The starting design is a nanobody (VHH) modelled against aspartate carbamoyltransferase from Burkholderiales, possibly a single domain of it.

Target sequence: MRFTLTALTLFAAANVWAGQPHGALERRQETVAQRGAEVMPFELAATVHMFKKTADGGIQQVVARDRSDATQIRLIRRHLREIQQEFMRRDFSSPATIHGNDMPGLATLRNAKPDELLVYYRNVAAGAELVYHGSDAETIKAVHQWFDAQVSDHGADAIEMHHHHSK

Starting nanobody: QVQLQESGGGLVQAGGSLRLSCVASGRGSSLDQPVWFRQAPGKERKFVAAIMGELTRFAESVKGRFTISRDNAKNTVHLQMNSLKPEDTAVYYCHSMMDGQTGIYWGKGTQVTVSS

Modelled complex:
């Protein structure tokens, strides 16, 4: 049984509901998408960005929607490898260019000592992921806050991983 | 199965040096982003050093005394420990991803004891 069949019924009602005026969130999401296109070498619409909080930090995964698109996959992997190295030296300028300097949790991550935050790179099918490992509760909380803000900023271009169905 | 094995630990006087090695073995075992941790008795594991591509990072307590390198042909990462101090006494663990795999692996550890 597909959740989408039920969601499509509710979505039809939500589409009628869409007469609401555009808010500050939608303008912010459009700005983030524009700045993202200037920073990221891959096409945002051709990718899925997934954020999953973990007990020790979090996972940020980027995959190409077309699993045979070797060009997008290569661009994703190159970019995430570069970001991993930047974050390991506490250079968060790329996300700050996209989202601003005042994102929740970002100041804590920017100031994290070498043993407080590790960022690993991993290839996955059709893309790559970054694995964030915090050594203490403050750093883990900062990763979680920062992930929530990123999901909010990207709107339809990002999802929280594995929250589509109740178990 | 993929395994990490540390070696090169031992007993050394303060001011001395040791060289630790971590070798990955098993099918598809190519070290990716290796990290050294250490754990003193009754304490939590603490970061020591990492090598991730050409990027190196060190805990402040070992900076300038330790260096890290890798030998891709031998699938090995090395930790050169110089000017050792009693507070460097710990079990040293290798921690790494492997290319093409989703797991993160720990070695069994090697004991380093620095006598005053």
């Amino acid at each position: 049984m597909r959740f989408t069949l039920t969601a499509l019924t509710l979505f039809a009602a939500a589409n009628v509901w869409a007469g609401q005026p555009h808010g500050a969130l939608e303008r912010r999401q459009e700005t983030v998408a524009q700045r993202g296109a200037e920073v990221m070498p891959f096409e945002l619409a051709a990718t899925v960005h997934m954020f999953k909080k973990t007990a020790d930090g979090g996972i940020q995964q980027v995959v190409a929607r077309d699993r045979s698109d070797a060009t997008q996959i290569r661009l994703i992997r190159r970019h995430l490898r570069e970001i991993q190295q930047e974050f390991m030296r506490r250079d968060f300028s790329s996300p700050a260019t996209i989202h601003g300097n005042d994102m929740p949790g970002l100041a804590t991550l920017r100031n994290a000592k070498p043993d407080e935050l590790l960022v690993y790179y991993r290839n996955v099918a059709a893309g790559a992921e970054l694995v964030y490992h915090g050594s203490d509760a403050e750093t883990i909380k900062a990763v979680h806050q920062w992930f929530d803000a990123q999901v909010s900023d990207h709107g339809a271009d990002a999802i929280e991983m594995h929250h589509h169905h109740s178990k | 199965q993929v395994q990490l094995q540390e070696s090169g630990g031992g007993l050394v006087q303060a001011g001395g040096s040791l060289r630790l090695s971590c070798v990955a073995s098993g099918r598809g075992s190519s070290l990716d982003q290796p990290v050294w941790f250490r754990q003193a008795p009754g304490k939590e594991r603490k970061f020591v050093a990492a090598i991730m591509g050409e990027l190196t990072r060190f805990a402040e307590s070992v900076k300038g005394r330790f260096t890290i390198s890798r030998d891709n042909a031998k699938n090995t990462v090395h930790l050169q420990m110089n000017s050792l101090k009693p507070e460097d006494t710990a079990v040293y663990y290798c921690h790494s991803m492997m290319d093409g795999q989703t797991g993160i692996y720990w070695g069994k550890g090697t004991q380093v004891t620095v006598s005053s």

Numbering is sequential along each chain and follows no antibody scheme. The structures and binding effects described here, however plausible, are computed predictions rather than measurements.

The nanobody sits across a helix and neighbouring strands. Its Gln33, Val35, Met52, His95 and Met97 gather around target Tyr120, and Gln33 also hydrogen-bonds to target Gln84 and the backbone of target Tyr121. Along the helix, binder Met52, Leu55 and Arg57 cover target Met88, while binder Asp32 forms a salt bridge with target Arg81. The nanobody's framework contributes Phe37 and Phe47, both against target Leu118.

## Variant 1: D99Q/T102R

Let's talk about D99Q/T102R in CDR3: it is predicted to help binding. Binder position 99 has no lasting contact before or after. Binder Arg102 keeps threonine's backbone hydrogen bond to target Arg122 but brings like charges together. The binder's Asp32 salt bridge and Arg57 packing disappear, so the contacts do not explain the gain. Both replacements are carried forward.

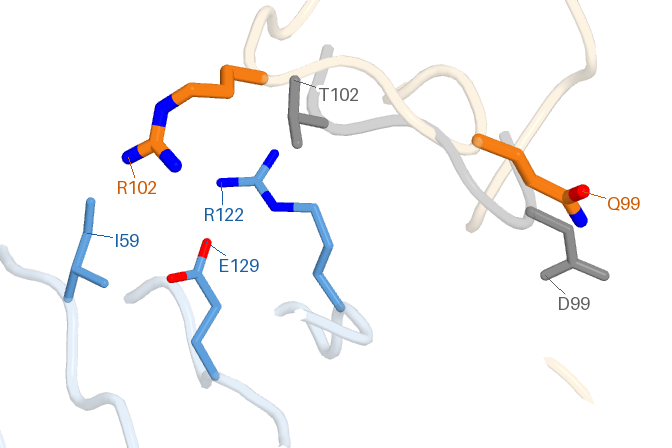
T102R and D99Q are shown with target Ile59, Arg122 and Glu129, with old side chains gray, new ones orange and target residues blue. The close-ups each come from a single predicted structure, whose polar contacts are dashed; the text goes by what most predictions agree on, which may be fewer bonds.

## Variant 2: R57K/R102K

If R57K/R102K is tested, it is expected to come out level with the best design so far. Both lysines preserve the positive charge and the hydrogen bonds. Binder Lys57 adds packing against target Met88 and Pro114, and Lys102 avoids the close approach of like charges at target Arg122, without net benefit. Neither is kept.

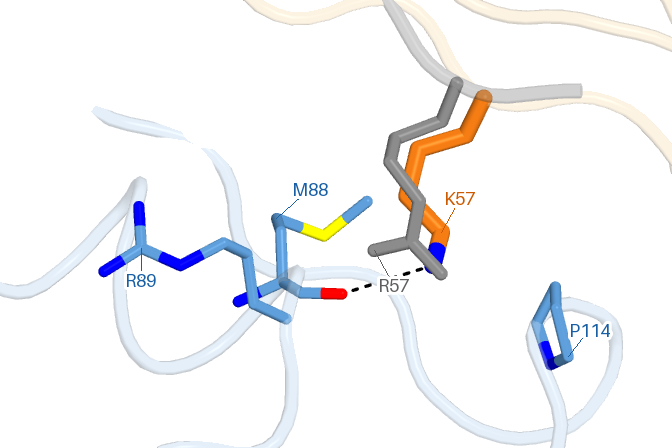
R57K is shown with target Met88, Arg89 and Pro114.

## Variant 3: Q33M/I104L

Flagging Q33M/I104L: binding is predicted to be far looser than for the best design so far. Binder Gln33 in CDR1 and Ile104 in CDR3 both rest against target Tyr120 beforehand. Methionine lacks glutamine's hydrogen-bonding amide, which may matter, but the variant cannot be placed reliably and neither replacement is isolated. It is dropped.

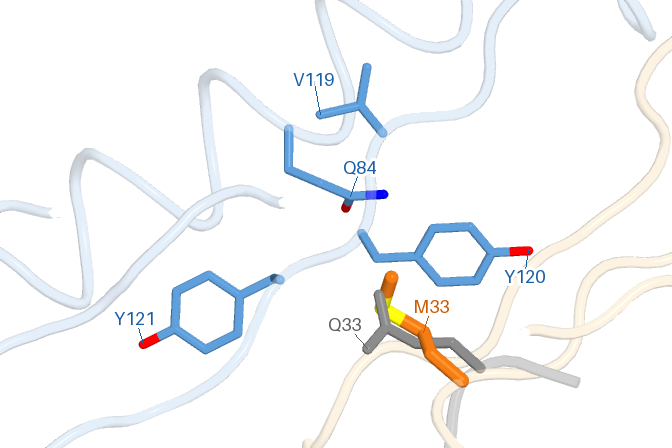
Q33M is shown with target Gln84, Tyr120 and Tyr121.

## Variant 4: Q33N/R102Y

Next to the best design so far, the Q33N/R102Y variant is predicted to bind much worse. It shortens the binder's amide side chain beside target Tyr121 and puts an aromatic ring at the position bonded to target Arg122. With no dependable structure, the cause stays open, and both replacements are discarded.

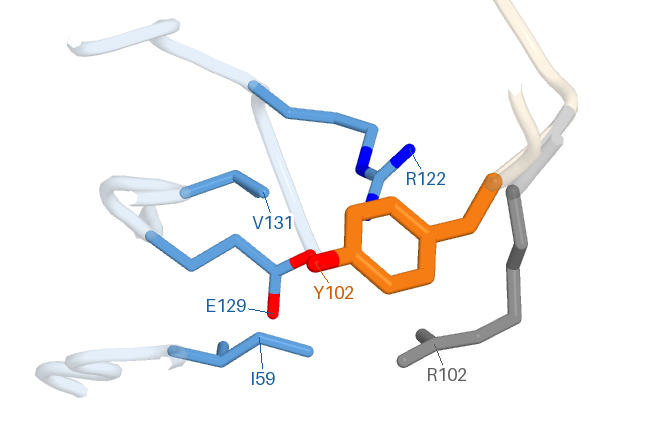
R102Y is shown near target Arg122, Glu129 and Val131, with the variant laid onto the earlier design's pose.

## Variant 5: Q33L/M97Y

Consider Q33L/M97Y, which is predicted to hurt binding severely. Leucine removes the binder's amide beside the target Tyr121 backbone, while a bulky tyrosine replaces the flexible methionine lying against target Tyr120 and Arg122. Either could spoil the fit, but the new arrangement is too uncertain to tell. Neither is retained.

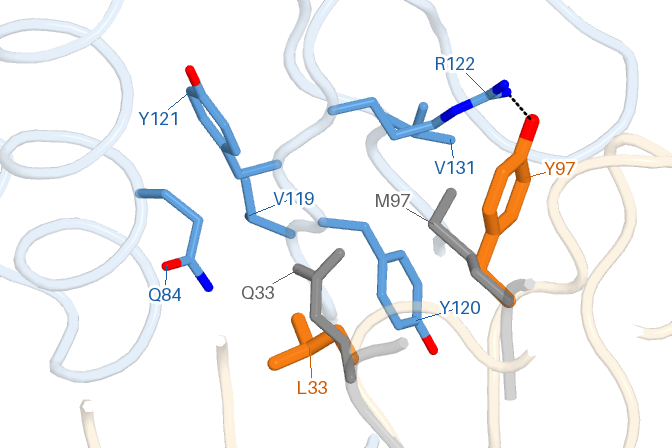
M97Y and Q33L are shown with target Gln84, Tyr120, Tyr121 and Arg122.

## Variant 6: H95L/Q101D

If H95L/Q101D is tested, it is expected to fall far behind the best design so far. Beforehand, binder His95 hydrogen-bonds to target Tyr120, and the backbone of binder Gln101 to target Arg122. The first position becomes nonpolar and the second acidic. No trustworthy placement emerges to explain the loss, and the pair is set aside.

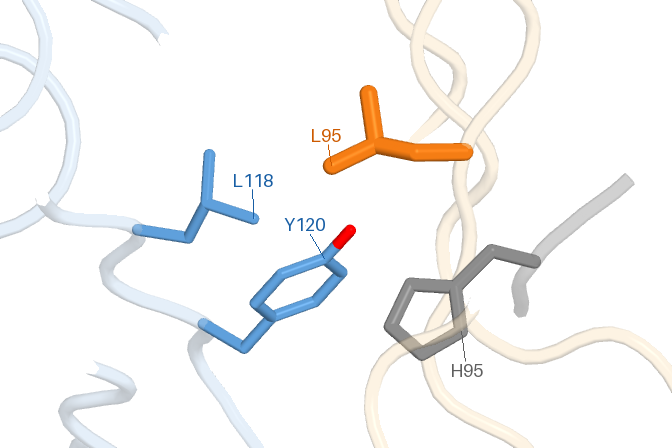
H95L is shown with target Leu118 and Tyr120.

## Variant 7: E54S/R57L

Flagging E54S/R57L in CDR2: binding is predicted to be tighter than for the best design so far. Binder Leu57 trades arginine's hydrogen bond to the target Met88 backbone for packing against that residue, and Ser54 grazes target Gln85 where glutamate had no stable contact. Backbone hydrogen bonds appear from binder Phe47 to target Asp115 and from binder Met52 to target Gln85. Leucine plausibly suits the nonpolar methionine, though either replacement could be responsible. Both are carried forward.

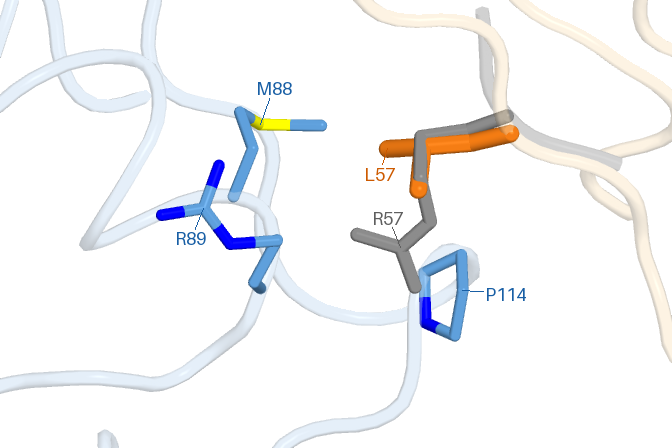
R57L is shown with target Met88, Arg89 and Pro114.

## Variant 8: L57D/R102Y

Next to the best design so far, L57D/R102Y has much weaker modelled binding. Binder Asp57 hardly reaches target Met88, and Tyr102 lies against target Asn123 and Val124 instead of bonding to target Arg122. The backbone bonds just gained vanish, as does binder Leu55's contact with target Gln85. A carboxylate probably suits the methionine patch poorly, but the tyrosine may also contribute. The variant is dropped.

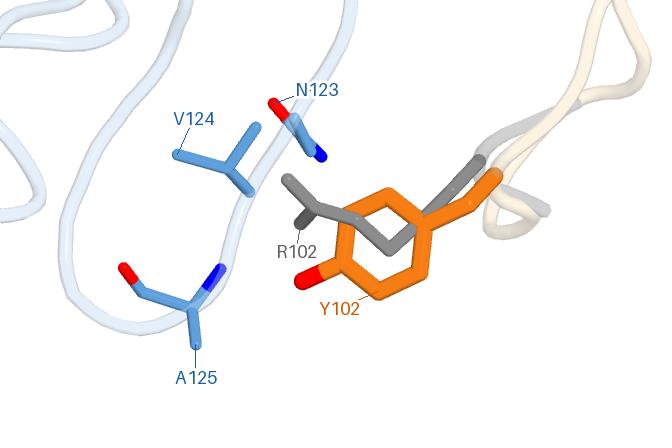
R102Y is shown with target Asn123, Val124 and Ala125, with the old binder laid onto the new pose.

## Variant 9: Q33I/L55D

Let's talk about Q33I/L55D: it is predicted to weaken binding greatly. Isoleucine cannot supply binder Gln33's side-chain hydrogen bonding, and aspartate puts a charge where binder Leu55 covers target Gln85, Met88 and Arg89. These are only possible causes, since the variant has no convincing bound position. Neither replacement stays.

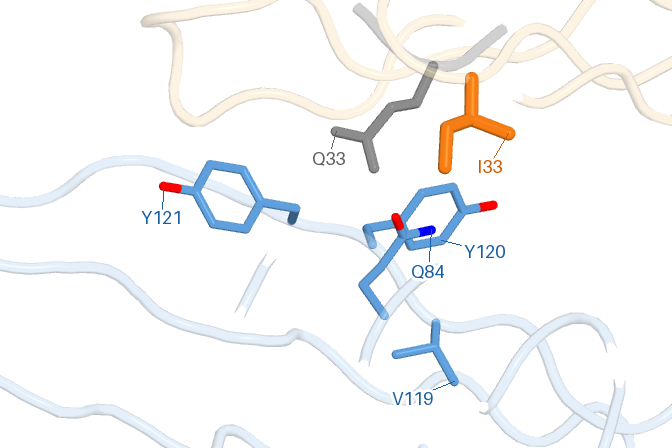
Q33I is shown with target Gln84, Tyr120 and Tyr121.

## Variant 10: Q33L/M97Q

If tested, Q33L/M97Q is expected to trail the best design so far by a wide margin. The binder's hydrogen-bonding position 33 turns nonpolar, while position 97, packed against target Tyr120 and Arg122, turns polar. Both may be mismatched, though no reliable structure shows how. The pair is discarded.

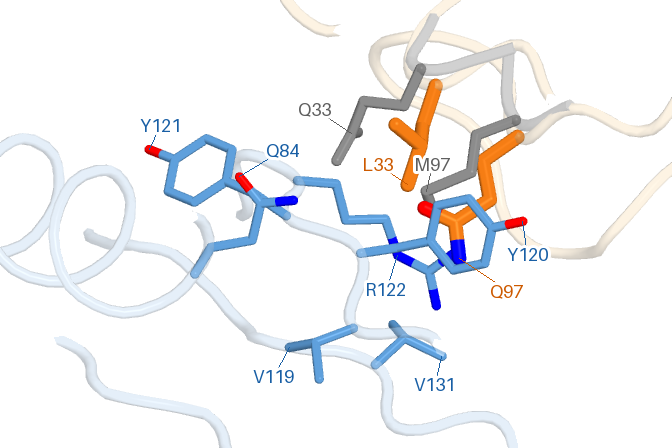
M97Q and Q33L are shown with target Gln84, Tyr120 and Arg122, with the variant laid onto the earlier design's pose.

## Variant 11: M97E/R102Y

Flagging M97E/R102Y: computed binding is far looser than for the best design so far. Binder Glu97 leaves target Tyr120 and touches target Arg122 without forming a salt bridge. Binder Tyr102 holds no lasting contact, and the backbone bonds from binder positions 52 and 102 are lost. Uncovering the target's aromatic ring may be costly, but R102Y is again a confounder. Neither is kept.

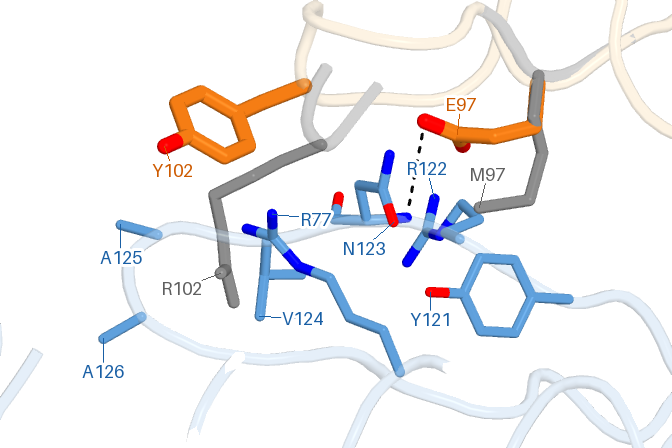
M97E and R102Y are shown with target Tyr121, Arg122 and Asn123, with the old binder laid onto the new pose.

## Variant 12: M97F/I104T

Beside the best design so far, the M97F/I104T variant is predicted to bind worse. Binder Phe97 preserves methionine's packing against target Tyr120 and Arg122, but Thr104 loses isoleucine's contact with that tyrosine, and binder Arg102 loses its backbone bond. The stiffer ring, the smaller threonine or both could be responsible. The variant is dropped.

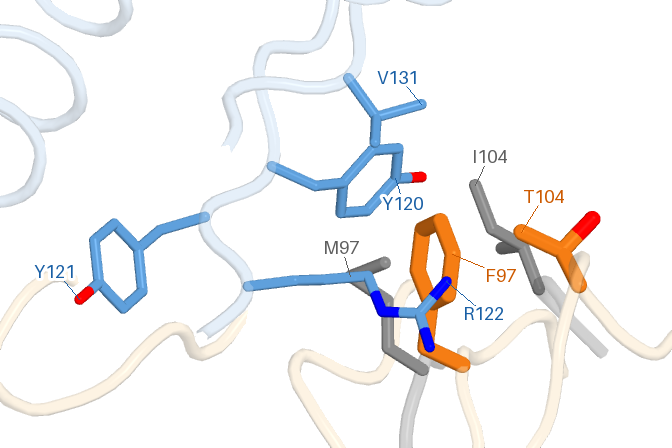
M97F and I104T are shown with target Tyr120, Arg122 and Val131.

## Variant 13: P34V/I104F

Consider P34V/I104F, which is predicted to help binding. Binder Phe104 extends beyond isoleucine's contact with target Tyr120 to reach target Val131 and His133. Binder position 34 still has no steady contact, though removing proline may let CDR1 settle differently.

Elsewhere, binder Asp32 regains its salt bridge, Met52 meets target Gln84, and Gln99 bonds to the target Tyr121 backbone. Binder Phe47 loses packing against target Asp115 and Leu118, and binder Arg102 loses its backbone bond. The credit cannot be divided, and both replacements are carried forward.

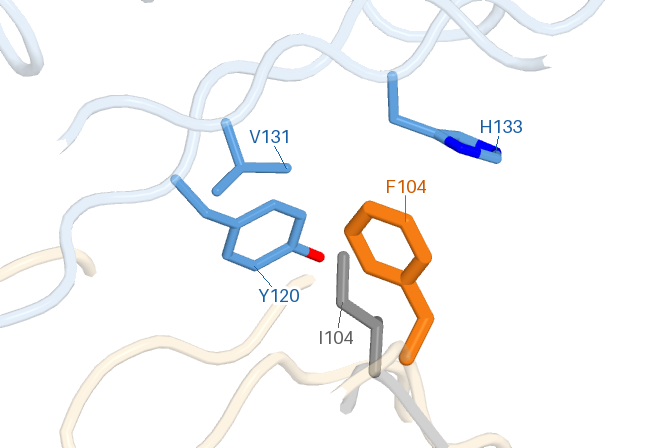
I104F is shown with target Tyr120, Val131 and His133.

## Variant 14: L55A/L57I

If L55A/L57I is tested, it is expected to come out behind the best design so far. Binder Ala55 still touches target Gln85 but no longer reaches Arg89, while binder Ile57 keeps target Met88 and adds Pro114. Binder Phe47 swaps its bond to target Asp115 for packing, and binder Phe37 and Met52 lose contacts. Thinner coverage of the helix may explain the decline. Neither replacement is kept.

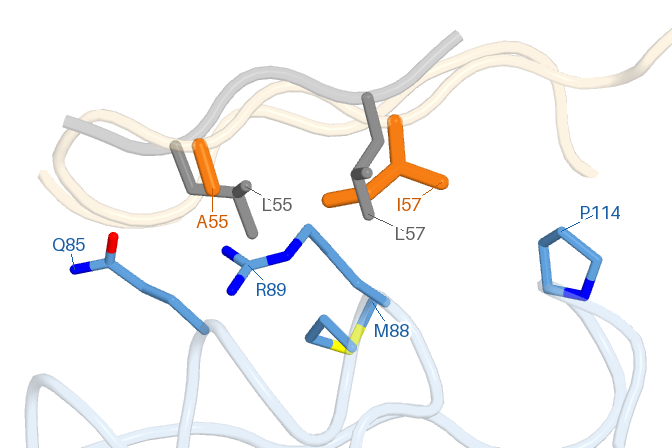
L55A and L57I are shown with target Gln85, Met88, Arg89 and Pro114.

## Variant 15: Q33N/H95T

Flagging Q33N/H95T: predicted binding is about the same as for the best design so far. Binder Asn33 loses packing against target Tyr121 but keeps the hydrogen bonds to its backbone and to target Gln84, suggesting that a shorter amide can serve. Binder Thr95 only brushes target Tyr120, so histidine's bond and packing there seem dispensable in this setting. The pair is not adopted.

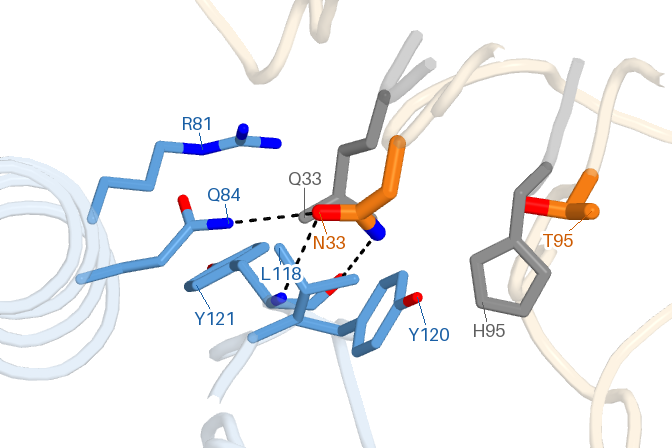
Q33N and H95T are shown with target Gln84, Tyr120 and Tyr121.

## Variant 16: T56I/F104T

Next to the best design so far, T56I/F104T is predicted to bind about equally well. Binder position 56 has no stable contact either way, and Thr104 keeps target Tyr120 while giving up target Val131 and His133. This cautions against crediting phenylalanine's reach alone for the earlier gain. The design stays unchanged.

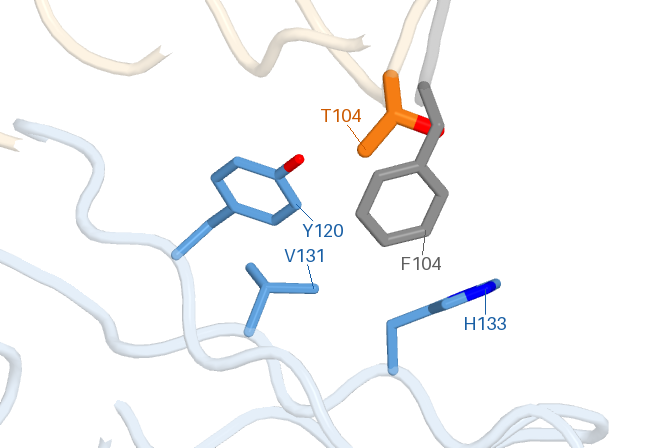
F104T is shown with target Tyr120, Val131 and His133.

## Variant 17: S30T/Q101D

Let's talk about S30T/Q101D: it leaves predicted binding essentially unchanged. Binder position 30 remains without steady contact. Binder Asp101 loses the backbone bond to target Arg122, but binder Gln99 forms one, and binder Arg102 settles against target Ile59 and Arg122, perhaps compensating. This tolerance points toward H95L as the problem in variant 6, although the surrounding design differs. Neither replacement is adopted.

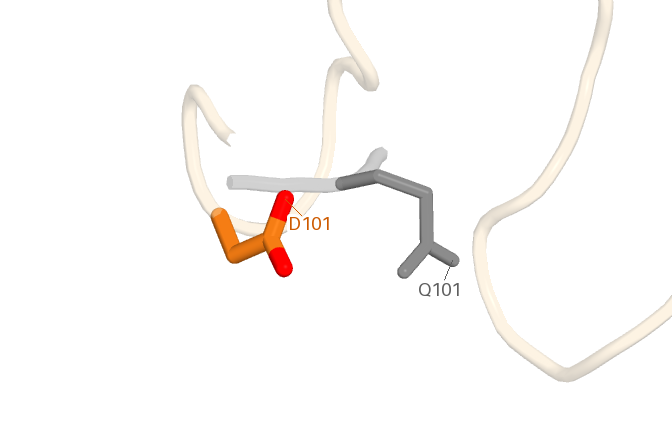
Q101D is shown with no target residue near enough to draw.

## The resulting design

The best design overall is variant 13, which carries P34V/E54S/R57L/D99Q/T102R/I104F. It is predicted to bind far better than the start, and its interface is modelled with confidence.

Final nanobody: QVQLQESGGGLVQAGGSLRLSCVASGRGSSLDQVVWFRQAPGKERKFVAAIMGSLTLFAESVKGRFTISRDNAKNTVHLQMNSLKPEDTAVYYCHSMMQGQRGFYWGKGTQVTVSS

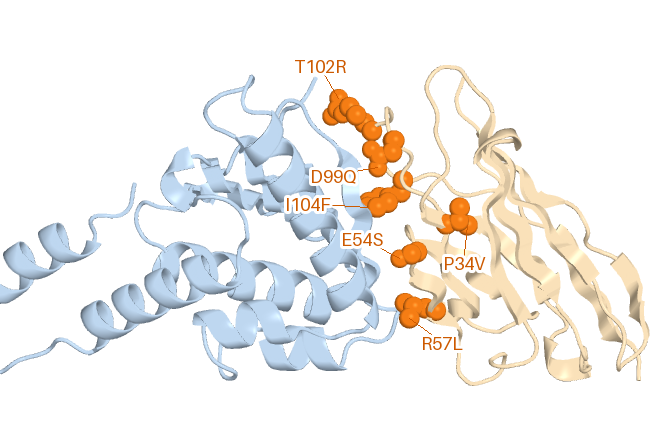
The whole final complex is shown with the target pale blue, the binder pale orange and side chains that differ from the start as orange spheres.

## What the predictions favor

On the strands, the predictions favor enclosing target Tyr120 while hydrogen-bonding to the backbone beside it. Binder position 33 appears to need an amide, either glutamine or, in a suitable background, asparagine. Methionine remains the preferred choice at binder position 97. Position 95 accepts histidine or threonine, and position 104 phenylalanine or, in one pairing, threonine.

On the helix, they favor nonpolar coverage of target Gln85, Met88 and Arg89 by binder Met52, Leu55 and Leu57. Binder Asp32 pairs with target Arg81, while binder Val35, Phe37 and Phe47 cover the target's Pro114 to Leu118 stretch. No variant replaces these four or Met52.

The predictions disfavor nonpolar residues at binder position 33, acidic ones at 55, 57 or 97, leucine at 95 and tyrosine at 102. Every variant changes two positions together, so these warnings rest on combinations, and they are strongest where the pattern recurs, at positions 33 and 102.